Mutating a minibinder against Cas4

A loop phenylalanine, with an acidic residue close by, marks the site studied here on the CRISPR-associated exonuclease Cas4 from Sulfuracidifex tepidarius. A 78-residue helical minibinder was modelled against it, with its first helix making most of the contacts.

Target sequence: MITGTTVKHYVYCPRIVHLEALGFRERVTQYMVEGKEKEEEAYEDLSPKLPLEKGKFYSTEGLSGFPDFIVRGQWVSPLDVKVSNKVRLDHKAEVLFYCYLMELSGERVKEGMLYYLPVKKLVRLNYSSQEREYVKRIIKEIIISKITDPKVRQPVRKCLNCGFRRWCNPRLKSFGEA

Starting binder: NDDDDNSDEDKRYYRIWERLLPFMDRVIASGGNPVMASLSDSELFRKFKQLMRRLRRQGIDDLTLEELFEKFDRFIQQ

Modelled complex:
């Protein structure tokens, strides 16, 4: 099963996908404290300007997702809220995955959206054949990364900020010094 | 509003269910729960929500993901 979180984690670091597949102890209460405040603020910001709906569960072909919001106009667009102020490739990949999943589920999709809450910035991403093929490639690569331990070389700062650092044996020696 | 409230609850349960997917993948691959393997993802998520609502009514809120999965695995077999 591949989700938007799986895609985001893969683009951030393929080794995270492998570690998740091994299963780790976490508390359920950790997930009960969620980004409800960010979503409420984003809704207040955006609902006067966009035909915004709360997201819903999508599932087909071994894929699933739950975008934060859906913008329902002439076409349908996933919209995810981010609490960072920087546009990142993993955020873009996650939203494009939602575009792909929603299209497979019968929606007419031509773009995805990111809303960066701290800077109040809306980013629109085109979704066409190039983006569809990109998402298909990522899905294929994720399947491989779940089975094999991908050998990655990452900047030290990225690993220091990674929530999986405690269970990962990063190849910091392959970069020389920490 | 009721639909909005259900969407918020559904989103919360989806985040937890998403973290259980690696456990489900392992059990299905091992043949350990044929009923779970026979259900669609949508059916599994619906049943997961039923379990979460039951646990909430019982006041059970101090579980690891592994303990929750063990409860879900048994729930699906019944």

All structures and outcomes below were predicted by computation, and none came from an experiment. Each candidate added binder mutations to the baseline, the best design up to that point, and was compared with it.

1. L21→V, in helix 1, ranked higher and became the baseline. Both leucine and valine rested against target M1, so the shorter side chain may simply have fitted that methionine better. Binder W17 also reached M1, while binder Y14 lost a hydrogen bond to target S64.

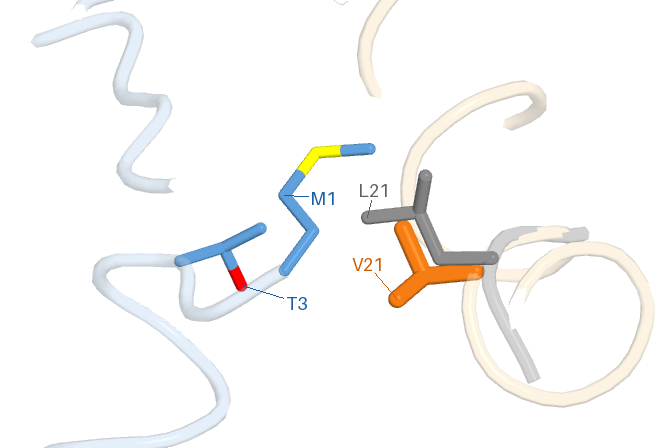
Binder L21→V beside target M1 and T3, with the old side chain in gray, the new one in orange and target residues in blue. Each close-up shows one of several predicted models, with close polar atoms joined by dashes; only those that persist from model to model count as bonds in the text.

2. With D10→N + F45→M, the modelled interaction got weaker, and neither mutation was kept. Position 10 in helix 1 still touched target F66, and position 45 in helix 3 still touched target F57. A flexible methionine may have matched that ring less well than phenylalanine did, but the lost charge at 10 could also have mattered. Elsewhere, binder R19 lost a salt bridge and R12 gained one.

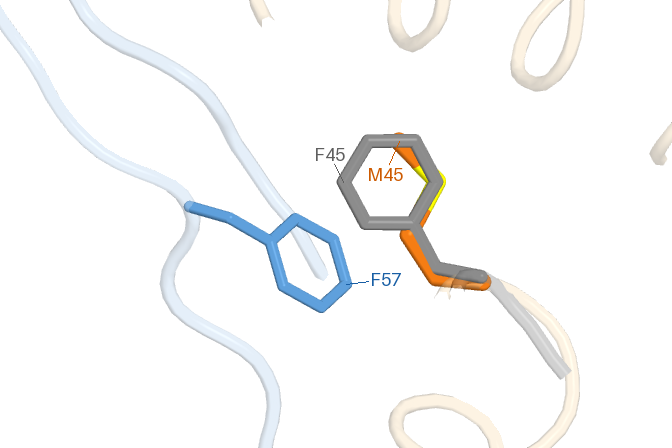
Binder F45→M next to target F57.

3. S7→H + D41→V improved the modelled interface and was carried forward. In helix 1, histidine kept serine's hydrogen bond to the target G55 backbone and added contact with target K54, G55 and F66. In helix 3, valine replaced a charge beside the nonpolar target M1 and also reached target G62. Either could have helped, as could the shifted pose, in which binder Y14 hydrogen-bonded to target S64 again.

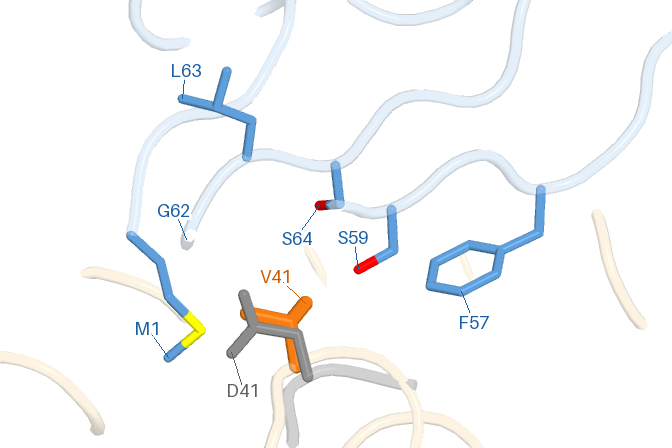
Binder D41→V among target M1, F57, G62 and S64.

4. R26→N left the ranking essentially unchanged and was not adopted. The helix 1 arginine had leaned on target A21 and G23, near the like charge of target R25. Asparagine instead hydrogen-bonded to R25 and the backbone of target E20 and A21, apparently an even trade.

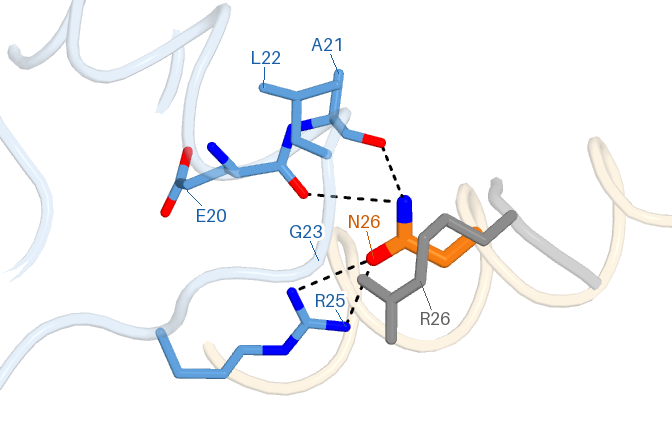
Binder R26→N with target E20, A21, G23 and R25.

5. L63→M + E66→D ranked level with the baseline, which stayed. In a binder loop, M63 gained contact and a backbone hydrogen bond with target V28. In helix 4, position 66 exchanged a salt bridge to target R25 for contact and a backbone bond with target F24. The pose shifted, and the gains seemed to offset the losses.

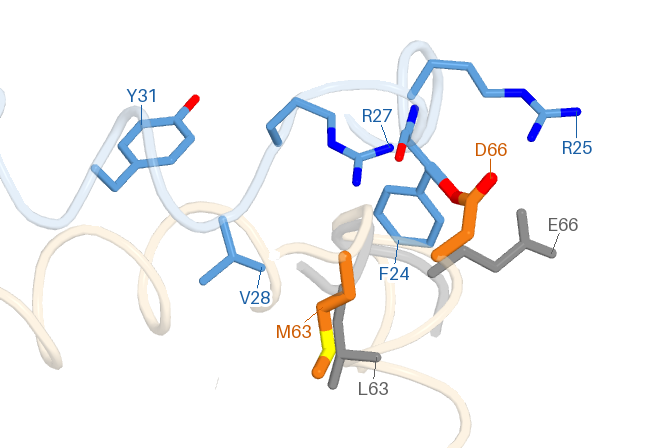
Binder L63→M + E66→D near target F24, R25 and V28.

6. Y14→N + E18→L ranked far lower and was discarded. The tyrosine had lain against target F57 and S64 through F66, hydrogen-bonding to S64 and G65, while the glutamate had bonded to target T3 and T5. Asparagine lacks the ring, and leucine's side chain cannot form hydrogen bonds. The candidate could not be placed reliably, suggesting that one or both helix 1 residues anchored the binder.

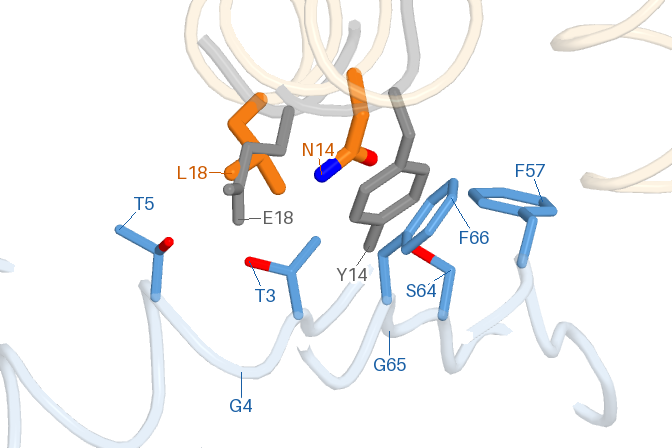
Binder Y14→N + E18→L with target T3, T5, F57, S64 and F66.

7. R12→Q + L65→F was predicted to bind more weakly, so the baseline stood. Neither original residue, in helices 1 and 4 respectively, had touched the target consistently. Q12 now engaged target M32, and F65 met target E26, V28 and Y31. Binder F23 and R26 lost contacts with target R25 and G23, but the contacts did not clearly explain the decline.

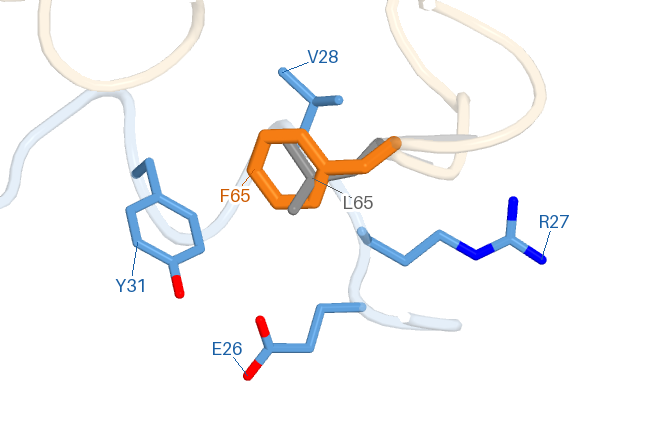
Binder L65→F beside target E26, V28 and Y31.

8. R26→P + L68→N made no appreciable difference and was set aside. Proline only grazed target A21, giving up arginine's contact with target G23 but also its charge near target R25. Binder position 68, in helix 4, had no stable partner before or after. Position 26 again appeared tolerant.

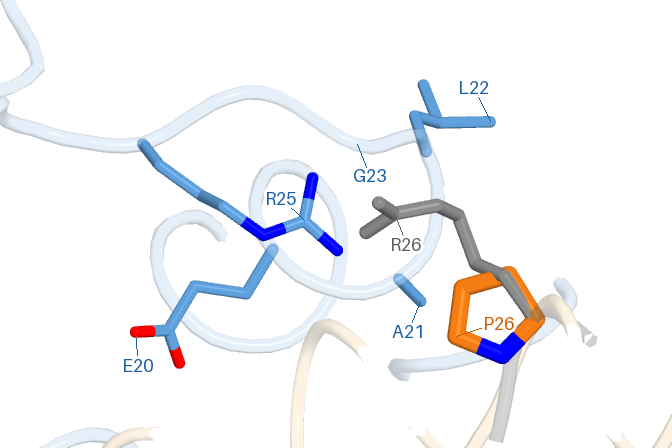
Binder R26→P near target A21, G23 and R25.

9. Under W17→A + E66→I, the modelled interface deteriorated sharply, and the pair was dropped. W17 in helix 1 had touched target M1, and E66 had paired with target R25. No dependable pose remained. Candidate 5 had lost that salt bridge without penalty, which pointed tentatively to the missing bulk at 17, although isoleucine at 66 may have done its own harm.

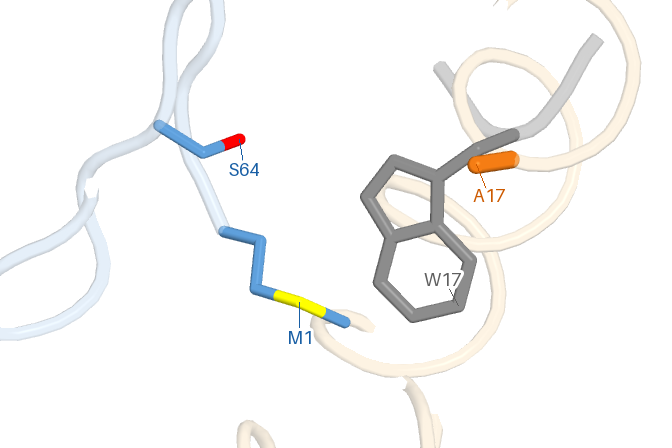
Binder W17→A, overlaid on the earlier design's pose, with target M1 and S64.

10. D25→I + L68→Y was expected to hurt greatly and went no further. In helix 1, D25 had formed a salt bridge with target K146 and a hydrogen bond to the target M1 backbone. Isoleucine could make neither and hardly reached them. Binder Y68 found no lasting contact, making the lost aspartate the likelier cause, though binder K11 also lost its bridge to target E39.

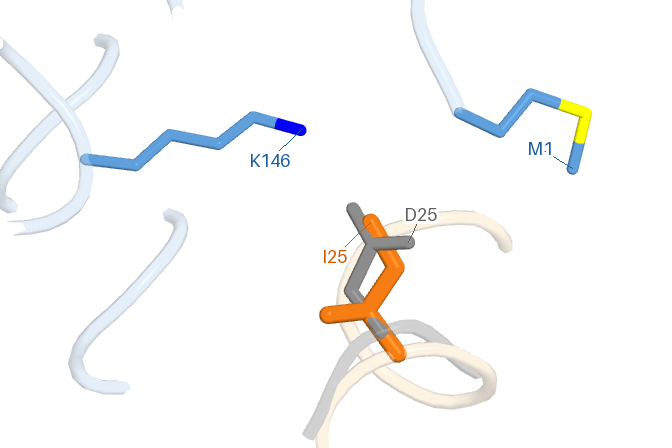
Binder D25→I with target M1 and K146.

11. W17→F + S42→A was predicted to bind more tightly and became the baseline. Phenylalanine gave up tryptophan's steady contact with target M1, while alanine in helix 3, like serine, only brushed target F57 and S59. These contacts did not explain the gain. Alanine's preference for helices, or a better internal fit of the smaller ring, may have contributed.

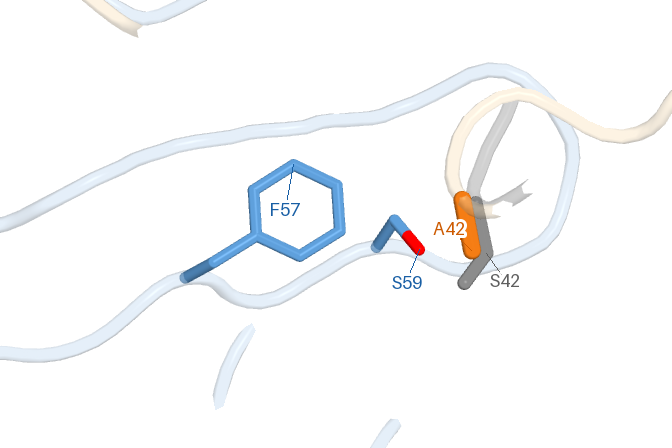
Binder S42→A near target F57 and S59.

12. K11→A + Y14→D made the modelled interaction much weaker and was rejected. The helix 1 lysine had formed salt bridges with target E39 and D68 and lain along target F66. Alanine removed that charge, while aspartate replaced the ring that had met target F57 and F66. As in candidate 6, the pose became uncertain, though Y14 was never mutated alone.

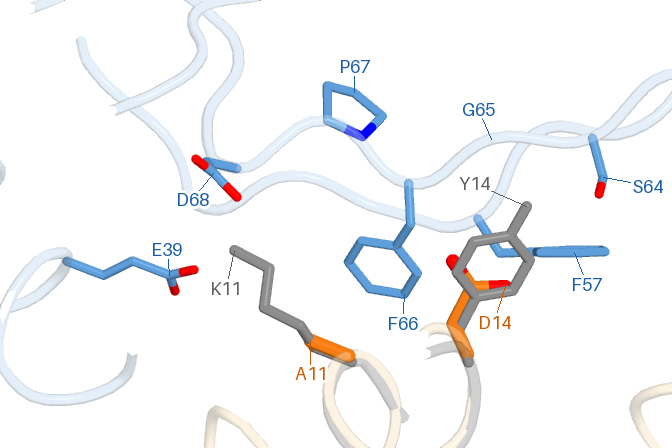
Binder K11→A + Y14→D, overlaid on the earlier design's pose, with target E39, F57, F66 and D68.

13. R74→E ranked about the same and was not retained. Neither side chain at this helix 4 position engaged the target steadily, which probably explained why reversing the charge mattered so little.

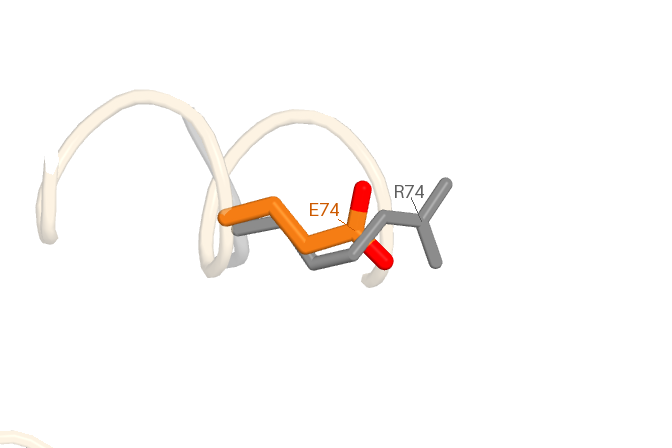
Binder R74→E, with no target residue near enough to draw.

14. H7→W + F45→Y was expected neither to help nor to hurt, and the baseline remained. Tryptophan reproduced histidine's contacts with target K54, G55 and F66, and tyrosine stayed against target F57. Binder D8 lost its salt bridge to K54. Both positions seemed to accept another aromatic ring.

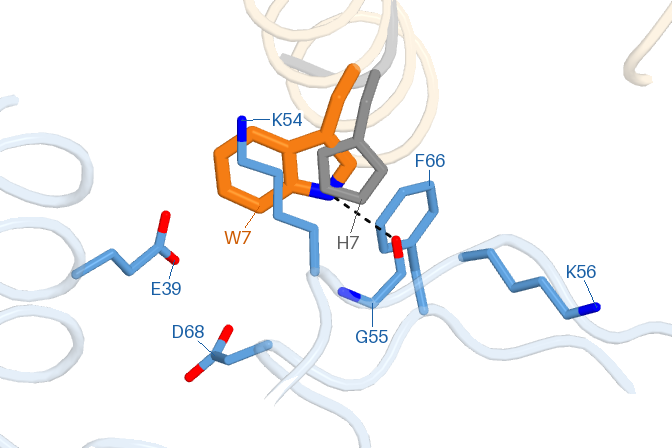
Binder H7→W beside target K54, G55 and F66.

15. P22→I + A42→M + F45→Y ranked lower and was abandoned. Position 22 in helix 1 moved its contact from target E20 to A21, and M42 joined Y45 against target F57. Binder D10 lost touch with target F66. Since Y45 had been tolerated in candidate 14, reshaping the helix at 22 or crowding at 42 seemed the more plausible cause.

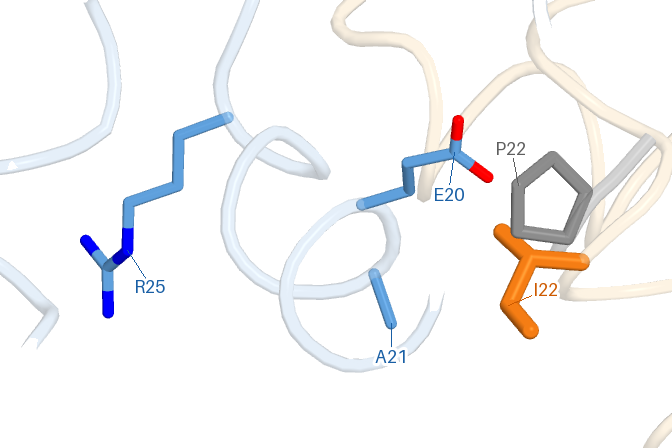
Binder P22→I with target E20, A21 and R25.

16. The modelled interface deteriorated with R15→F + E18→K, so both were left behind. In helix 1, phenylalanine forfeited arginine's salt bridge to target D68 and scarcely met target Y31. Lysine kept a hydrogen bond to target T5 but lost glutamate's bonds to T3 and the T5 backbone. Either loss of polar pairing could have been responsible.

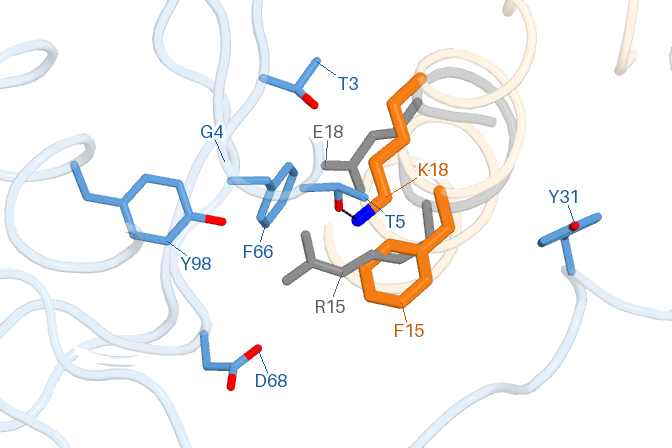
Binder R15→F + E18→K with target T3, T5, Y31 and D68.

17. D10→Q + F23→E + R56→E strengthened the modelled interaction and was kept. Q10 touched target F66 more lightly than aspartate had, E23 in helix 1 lost phenylalanine's contact with target R25, and position 56 in helix 3 still had no steady partner. Direct contacts did not account for the gain, although longer-range attraction between E23 and target R25 was one possibility.

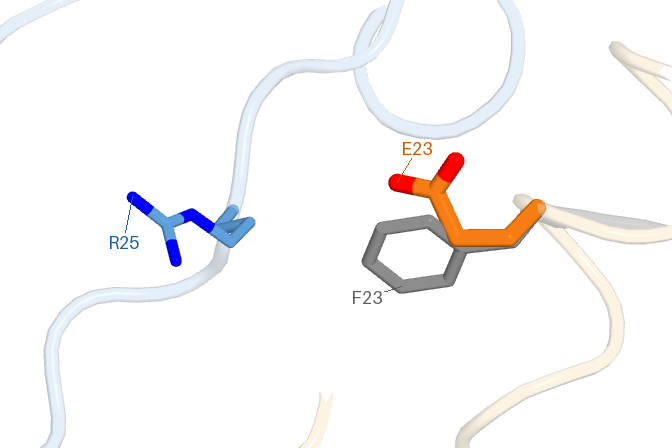
Binder F23→E near target R25.

Candidate 17 was the best design overall, ranking far above the start with a confidently predicted interface. It carried S7→H + D10→Q + W17→F + L21→V + F23→E + D41→V + S42→A + R56→E.

Final binder: NDDDDNHDEQKRYYRIFERLVPEMDRVIASGGNPVMASLSVAELFRKFKQLMRRLERQGIDDLTLEELFEKFDRFIQQ

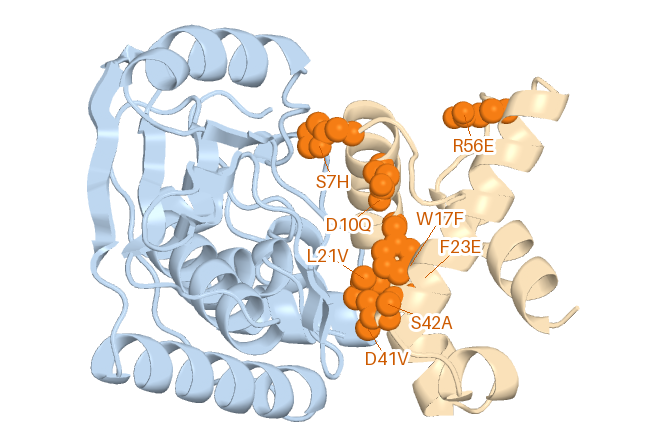
The final complex, with the target in pale blue, the binder in pale orange and side chains that differ from the start as orange spheres.

The predictions favored an interface carried by binder helix 1. Its core was a tyrosine at 14 against target F57 and S64 through F66, with positive side chains at 11 and 15 facing the acidic patch of target E39 and D68. Carboxylates were preferred at 18, for target T3 and T5, and at 25, for target K146 and the M1 backbone. Most of these preferences were inferred from combined mutations.

Around that core, the favored design surrounded target M1 with nonpolar binder V21, M24, V41 and L44, and placed rings at 7 and 45 against target F66 and F57. It also kept an aromatic residue at 17, proline at 22 and a small residue at 42. The predictions argued against removing the ring at 14 or replacing the core charges with nonpolar groups, and they gave no reward to candidates that added contacts around target V28.